Scientist: What surface does this antibody Fv cover on its target, a DUF4258 domain-containing protein from a Planctomycetota bacterium?

Colleague: A polar helical stretch and neighbouring strands and loops rich in hydrophobic side chains. Every structure here, and every verdict on binding, is computed rather than measured.

Scientist: The target sequence is: MNDVRVDYHWDSRPGGNIDHIRDHGLTTTMWETLYLHRHSEWTDKDDATVSVAESRLHGRLYRIVYEVDDGITPIAIIPITGFPITGFPIPRRALRRTP

The starting design, numbered sequentially along each chain, is: VH: QVQLQESGPGLVAPSQSLSITCTVSGFSLTEDLVNWVRQPPGKGLEWLGMINTDGSPSYNSALKSRLSISKDNSKSQVFLKMNSLHTDDTARYYCAREGATGMDYWGQGTTVTVSS VL: DIVLTQSPASLSASVGETVTITCRASGNIYGQLAWYQQKQGKSPQLLVYYASNLADGVPSRFSGSGSGTQYSLKINSLQPDDFGSYYCQHSLARRTFGGGTKLEIK

In silico complex, binder last:
């Protein structure tokens, strides 16, 4: 069930989490899409307050890293970073479906 | 076949500006990142900055005031400019593609010597 | 900014030995660490990405490991072609290289 509303806490200051994901070619919209469509999720090995998930966008597999504050409503998602991990970018010859 | 090639001035006087062009082929600048990395003689690698797929740059914080990175997607070229050169900016300058697996393709690098 | 501390700075080993190079980050980088090899006079080559994944064409005698702030590159059964310099690099925010490890094979 993926209809739970969340608030994403983005920090646009220099060195904030928007900069972190931008350094991997991600916009905030792309990151939020990855979160909503995540197919796996686990706790970071070195920090139990940190969640890690994997998700696909446009044929590329990504890993996203975030904190969850479920003590408030709506639940807050605090993105830390996101980056491609493995994947097969959609081949240019196969990308004839988009205008 | 992914390829990157740097073209720069060779010798530049102190206080002048450096301009290097990275010409790429085998991938699109709208799909992958390009990084700039330099290496002074006998020393380690130093990241200078990168250009994102959307054209926004990111810079080494210590060098940010002297750097400008841009690109021309239609020409498959990435540009590095560094102002106010010192002799310790003498280095080999590389461009490198970054895809899903890190900086997986590098140019041969071009040597820039800053000397009077 | 995250600082990477690489050790040792230089290392000598014989063909057939196993060596380990370490990279310590000043804060959690969530596995966003790569390893590069640079042979003298050549461009760097990617060996390992995201801590433990081998890049295409890299021999299986290379392996990466680690998480959080502690990462390692292990080279089993050293070959003469393995000498050169090794660099770690994080990509949490911006990019930073470690100081390098020069591997000399005897």
């Amino acid at each position: 069930m993926n209809d739970v509303r969340v608030d994403y806490h983005w920090d646009s200051r220099p060195g904030g989490n928007i900069d972190h994901i931008r350094d991997h070619g991600l916009t905030t919209t792309m990151w939020e899409t990855l979160y909503l469509h995540r197919h796996s999720e686990w706790t970071d090995k070195d920090d139990a307050t940190v969640s890690v998930a994997e998700s696909r966008l446009h044929g590329r597999l990504y890993r996203i890293v975030y904190e969850v504050d479920d003590g408030i409503t709506p639940i807050a998602i605090i993105p830390i970073t996101g980056f491609p991990i493995t994947g097969f970018p959609i081949p240019r010859r196969a990308l004839r479906r988009t205008p | 076949q992914v390829q990157l090639q740097e073209s720069g001035p060779g010798l530049v006087a102190p206080s002048q500006s450096l301009s290097i062009t990275c010409t790429v082929s085998g991938f699109s600048l709208t799909e992958d990142l390009v990084n700039w990395v330099r290496q002074p003689p006998g020393k380690g690698l130093e990241w200078l900055g990168m250009i994102n797929t959307d054209g926004s740059p990111s810079y080494n914080s210590a060098l940010k005031s002297r750097l400008s990175i841009s690109k021309d997607n239609s020409k498959s070229q990435v540009f590095l400019k560094m102002n106010s050169l010192h002799t310790d900016d003498t280095a080999r300058y590389y461009c490198a593609r970054e895809g899903a697996t890190g900086m997986d393709y590098w140019g041969q690098g071009t040597t820039v010597t800053v000397s009077s | 900014d995250i600082v990477l501390t690489q050790s040792p700075a230089s290392l000598s080993a014989s063909v057939g030995e196993t060596v380990t190079i370490t990279c310590r980050a000043s804060g959690n980088i969530y596995g966003q660490l790569a390893w590069y090899q640079q042979k003298q006079g050549k461009s760097p080559q990617l060996l390992v990405y995201y801590a433990s994944n081998l890049a295409d064409g890299v021999p299986s005698r290379f392996s990466g490991s680690g998480s959080g702030t502690q990462y390692s590159l292990k080279i089993n059964s050293l070959q003469p072609d393995d000498f050169g310099s090794y660099y770690c690099q994080h990509s949490l925010a911006r990019r930073t290289f470690g100081g390098g490890t020069k591997l000399e094979i005897k």

The first round tries heavy-chain L33P + light-chain R94K. What do the original residues touch?

Colleague: Heavy-chain Leu33 grazes target Asp23, and the light-chain Arg94 backbone hydrogen-bonds to it. The pair scores far below the starting design, with no reliable pose. Lysine keeps the charge, while proline may distort CDR-H1, but neither is tested alone.

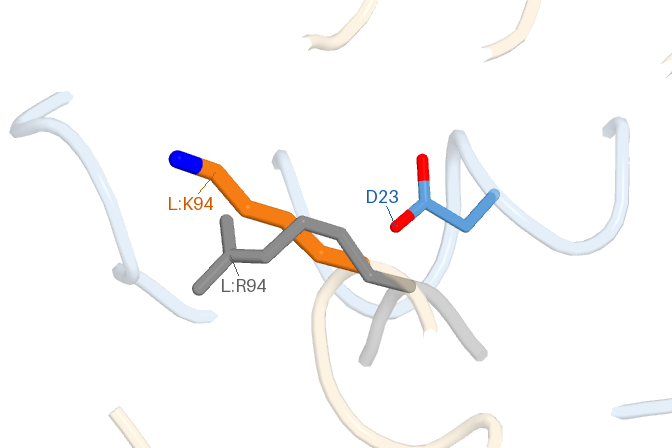
Light-chain R94K near target Asp23, with the old side chain gray, the new one orange and target residues blue. These views use one predicted model apiece and draw its polar contacts as dashes; some don't hold up in repeat predictions, and the text doesn't count them.

Scientist: What about light-chain S91Q?

Colleague: Ser91 hydrogen-bonds through its backbone to target His24. The substitution is predicted to be severely damaging. The binding mode becomes uncertain; perhaps glutamine is too long to fit there.

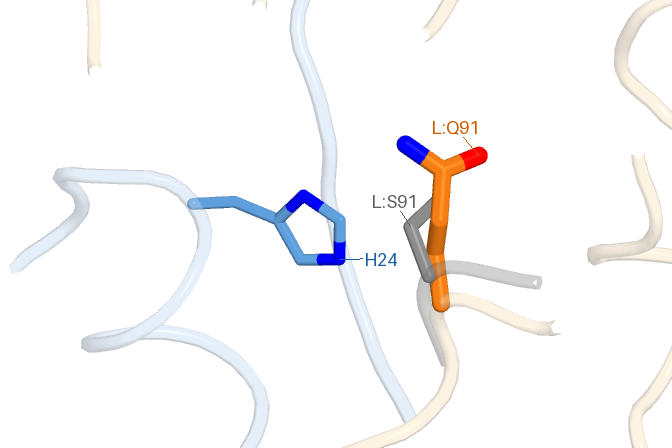
Light-chain S91Q beside target His24.

Scientist: And light-chain R95N, in the same loop?

Colleague: Arg95 donates a hydrogen bond to the backbone of target Asp23. Predicted affinity decreases sharply. No trustworthy pose emerges, but asparagine plausibly lacks the reach and positive charge that suit this acidic spot.

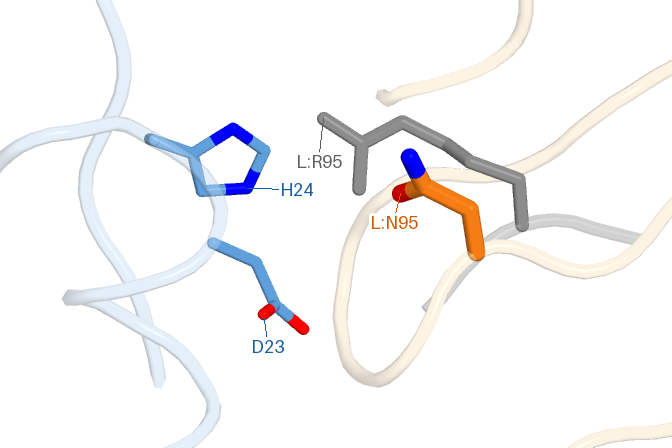
Light-chain R95N with target Asp23 and His24.

Scientist: Next comes heavy-chain N52Q + light-chain Y30W.

Colleague: Heavy-chain Asn52 hydrogen-bonds to the backbone of target Arg22, and light-chain Tyr30 lies against target Val50, Val65 and Ile80. The variant ranks lower, and its placement is unclear. Both side chains grow, so either might crowd its site.

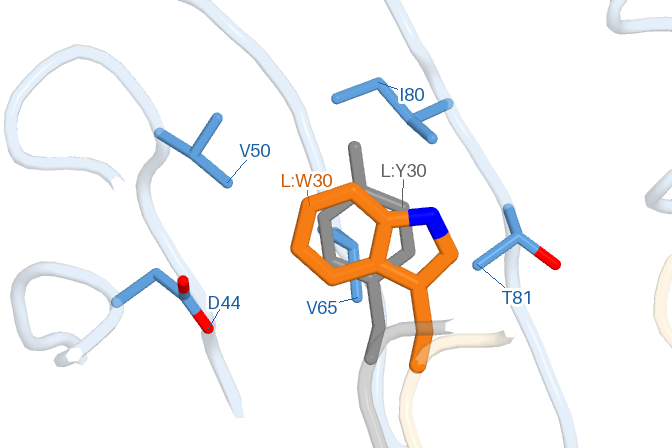
Light-chain Y30W among target Asp44, Val50, Val65, Ile80 and Thr81.

Scientist: How does light-chain L92I + R94F fare?

Colleague: Leu92 rests on target Thr81, and Arg94 has its backbone bond to target Asp23. It scores far below the incumbent, without a dependable pose. Isoleucine's branching or the lost charge could be responsible.

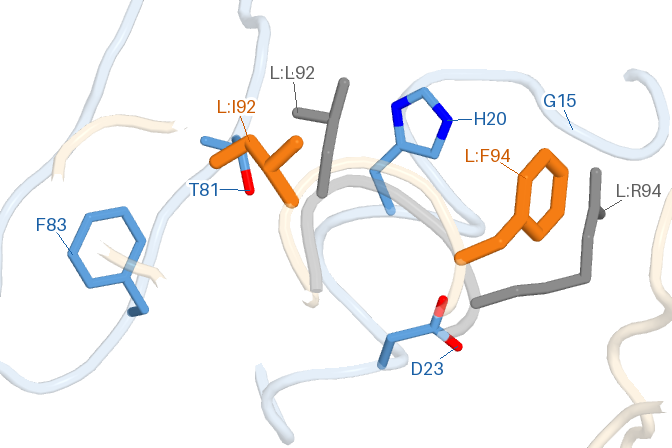
Light-chain L92I + R94F with target Gly15, His20, Asp23, Thr81 and Phe83.

Scientist: Then heavy-chain E31Y + light-chain S91N?

Colleague: Heavy-chain Glu31 only brushes target Arg60, while light-chain Ser91 bonds to target His24. This is predicted to be harmful, and the geometry is unresolved. A second larger residue at light-chain 91 hints at limited room, though the tyrosine may contribute.

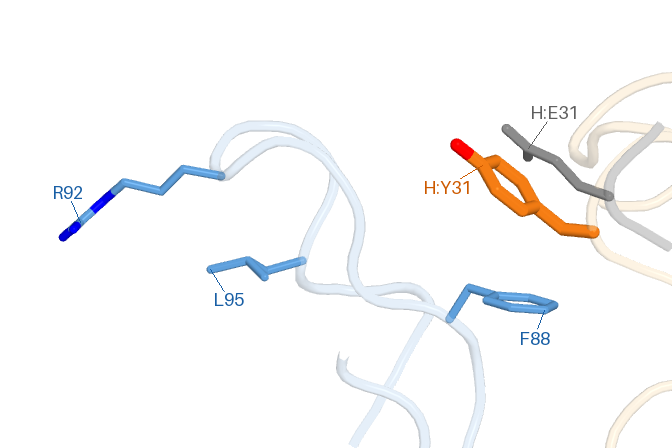
Heavy-chain E31Y with target Phe88, Arg92 and Leu95.

Scientist: What happens with heavy-chain S58V + light-chain A93L?

Colleague: Heavy-chain Ser58 hydrogen-bonds to target Asp23, and light-chain Ala93 sits against target His20. The result ranks far lower, with no convincing pose. Valine has no hydroxyl for that bond, and leucine may crowd the helix. The starting design remains the incumbent.

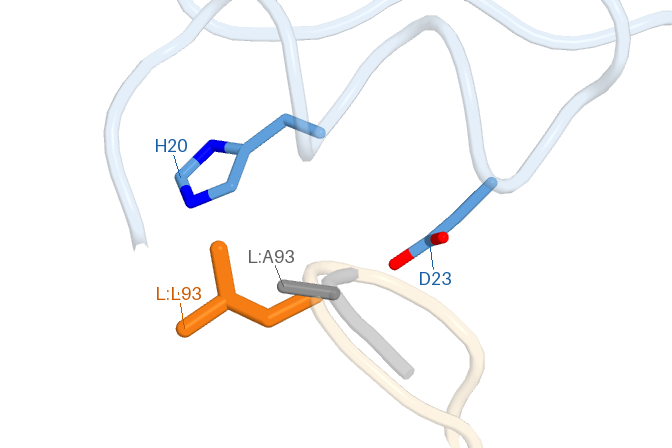
Light-chain A93L, laid onto the earlier design's pose, near target His20 and Asp23.

Scientist: And heavy-chain T53Q + light-chain A93S?

Colleague: Heavy-chain Thr53 has no steady partner, and light-chain Ala93 meets target His20. Predicted affinity increases, and both substitutions are carried forward. Heavy-chain Gln53 skims target Gly25, light-chain Ser93 keeps the His20 contact, and heavy-chain Ser56 now meets target Arg22. A small polar residue may suit the helix, but the credit cannot be divided.

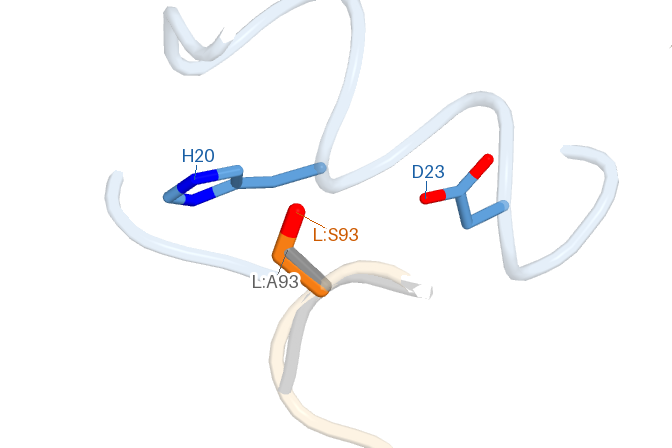
Light-chain A93S beside target His20 and Asp23.

Scientist: What does heavy-chain E31D do?

Colleague: Glu31 has only that glancing contact with target Arg60. The substitution is predicted to be tolerated, ranking about level, so the incumbent stays. Aspartate is just as marginal, which probably explains it, although heavy-chain Ala100 gains contact with target Ile85.

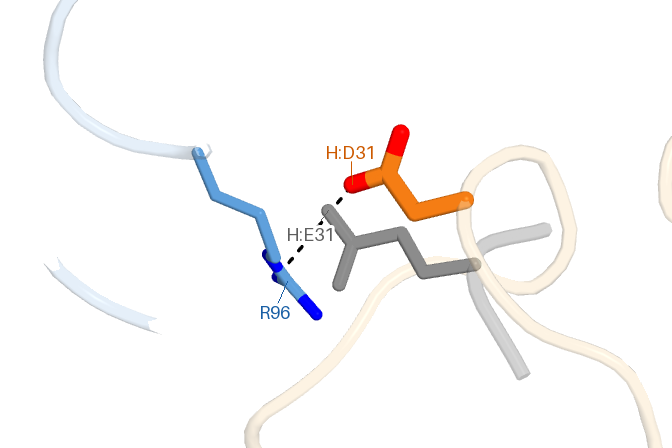
Heavy-chain E31D with target Arg96.

Scientist: And light-chain L92F?

Colleague: Leu92 contacts target Thr81. The variant scores above the incumbent and replaces it. Phe92 spans target His20, Ile80 and Thr81, while light-chain Ser93 gives up His20. The broad aromatic ring probably fills the space between helix and strand better than leucine.

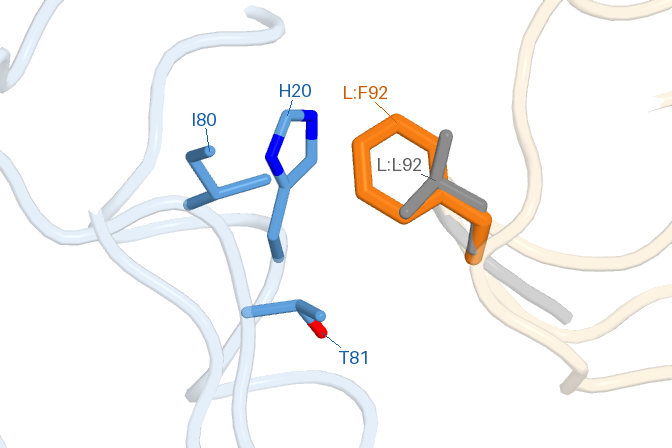
Light-chain L92F among target His20, Ile80 and Thr81.

Scientist: What about heavy-chain T101P + light-chain Q32L?

Colleague: Heavy-chain Thr101 makes no lasting contact; light-chain Gln32 hydrogen-bonds to target His24 and leans on target Phe83. The pair is predicted to be advantageous and joins the incumbent. Heavy-chain Pro101 nestles against His24 and Phe83, and light-chain Leu32 keeps Phe83 but loses the hydrogen bond. Nonpolar cover for those rings may outweigh that loss.

The pose also shifts. Heavy-chain Glu31 gains a backbone bond to target Arg60, and heavy-chain Asn52 reaches target Gly25. Heavy-chain Ala100 leaves target Pro84, and light-chain Tyr30 leaves target Val65.

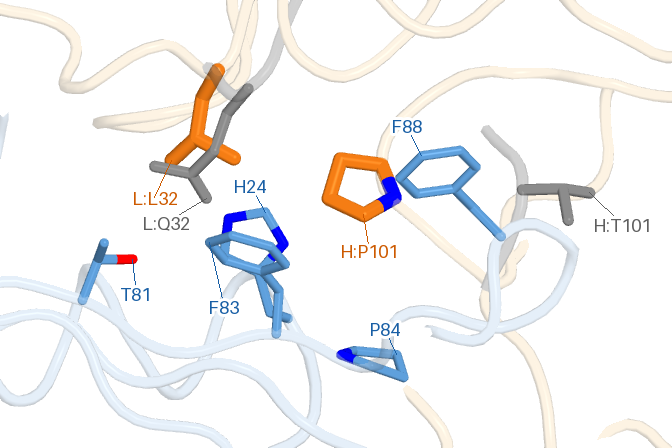
Light-chain Q32L + heavy-chain T101P with target His24, Thr81, Phe83, Pro84 and Phe88.

Scientist: How about heavy-chain E31S?

Colleague: Glu31 now holds target Arg60 through its backbone. The substitution is predicted to be harmless but no real gain, so it is not kept. Serine makes the same bond, which presumably needs no particular side chain.

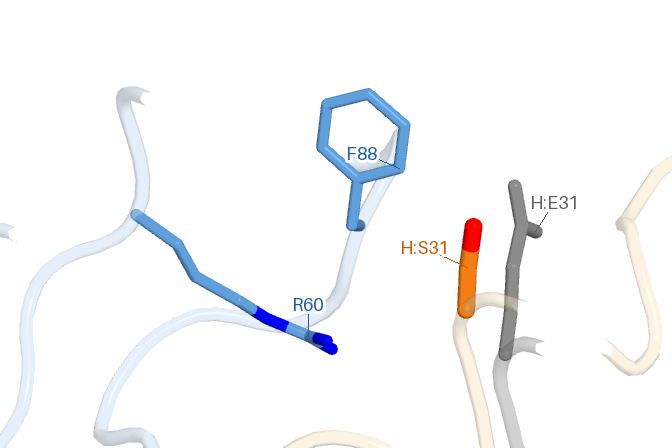
Heavy-chain E31S with target Arg60 and Phe88.

Scientist: And heavy-chain P101T + light-chain F92L?

Colleague: Heavy-chain Pro101 touches target His24 and Phe83; light-chain Phe92 covers target His20, Ile80 and Thr81. Reverting both ranks lower. Threonine finds no steady partner, and leucine retains only Thr81. Some earlier contacts return, including light-chain Ser93 with His20, but apparently cannot replace the packing of the two rings.

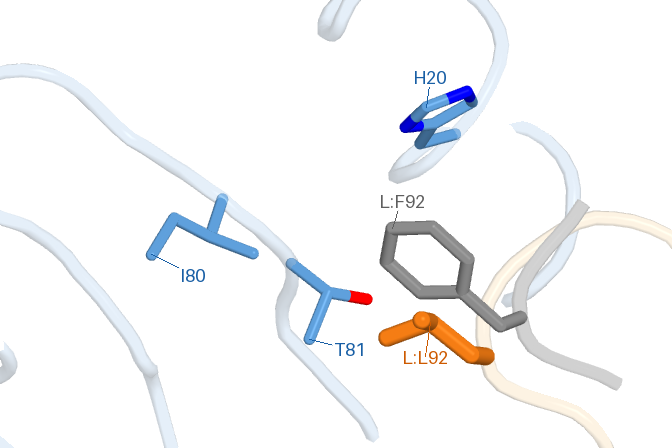
Light-chain F92L with target His20, Ile80 and Thr81.

Scientist: What of heavy-chain L33G + light-chain F92L?

Colleague: Heavy-chain Leu33 now presses against target His24, and light-chain Phe92 has the same partners as before. Predicted affinity decreases steeply. Glycine makes no stable contact, and light-chain Leu92 holds His20 and Thr81 but not Ile80. The pose moves, separating heavy-chain Met50, Ser56 and Pro101 from target Asp23, Arg22 and His24, respectively. Heavy-chain Leu33 may brace this region, though its removal is not tested alone.

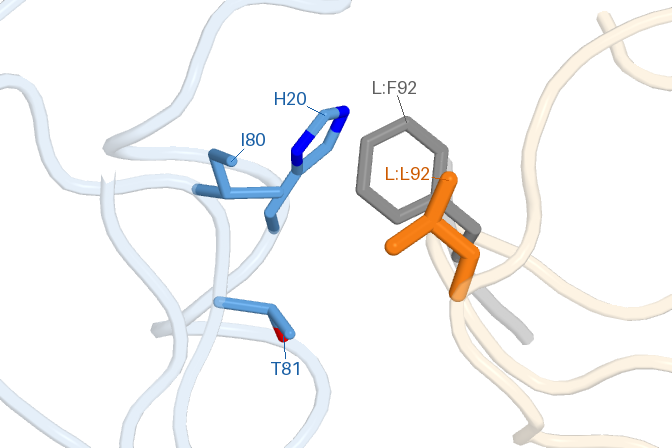
Light-chain F92L near target His20, Ile80 and Thr81.

Scientist: And heavy-chain N52S + light-chain L32P?

Colleague: Heavy-chain Asn52 bonds to the target Arg22 backbone and touches target Gly25; light-chain Leu32 lies on target Phe83. The pair scores far below the incumbent. Serine scarcely reaches its partners, and heavy-chain Ser56 loses Arg22. Proline still contacts Phe83, so the lost hydrogen bond is a plausible cause, as is strain in CDR-L1.

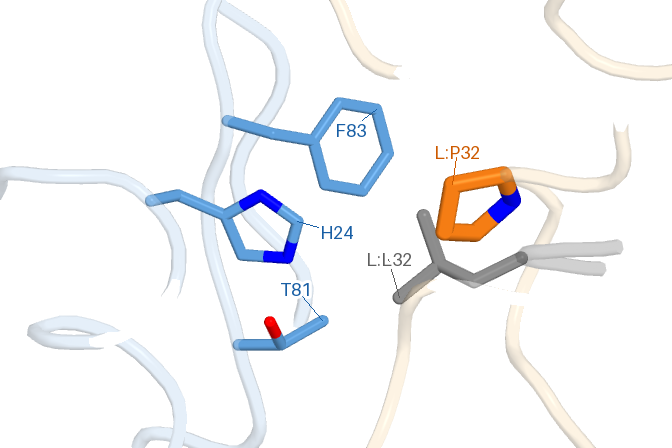
Light-chain L32P with target His24, Thr81 and Phe83.

Scientist: Which design comes out best overall?

Colleague: The one carrying heavy-chain T53Q + T101P and light-chain Q32L + L92F + A93S. It ranks far higher than the start, with a confidently predicted interface.

Its sequence is: VH: QVQLQESGPGLVAPSQSLSITCTVSGFSLTEDLVNWVRQPPGKGLEWLGMINQDGSPSYNSALKSRLSISKDNSKSQVFLKMNSLHTDDTARYYCAREGAPGMDYWGQGTTVTVSS VL: DIVLTQSPASLSASVGETVTITCRASGNIYGLLAWYQQKQGKSPQLLVYYASNLADGVPSRFSGSGSGTQYSLKINSLQPDDFGSYYCQHSFSRRTFGGGTKLEIK

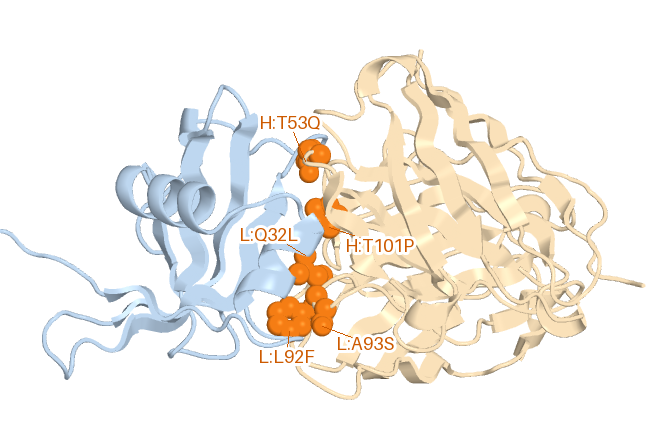
The final complex, with the target pale blue, the binder pale orange and side chains that differ from the start as orange spheres.

Scientist: So what does this target want from a binder?

Colleague: The predictions favor hydrogen bonds along the helix, with nonpolar packing beside them. Target Arg22, Asp23 and His24 are held by heavy-chain Asn52 and Ser58 and by light-chain Ser91, Arg94 and Arg95. They also favor an aromatic ring at light-chain 92, over target His20, Ile80 and Thr81. Heavy-chain Pro101 with light-chain Leu32 suits target Phe83, and heavy-chain Leu33 helps cover His24.

Light-chain Tyr30 and Tyr50 extend the packing over the strands, and heavy-chain Asp32 forms a salt bridge with target Arg60, while heavy-chain 31 tolerates aspartate or serine. Avoid enlarging light-chain Ser91 or trading light-chain Arg95 for a short neutral residue. On the weaker evidence of paired substitutions, also avoid bulk at light-chain 93, proline at light-chain 32, and replacing heavy-chain Leu33, Asn52 or Ser58, or light-chain Arg94.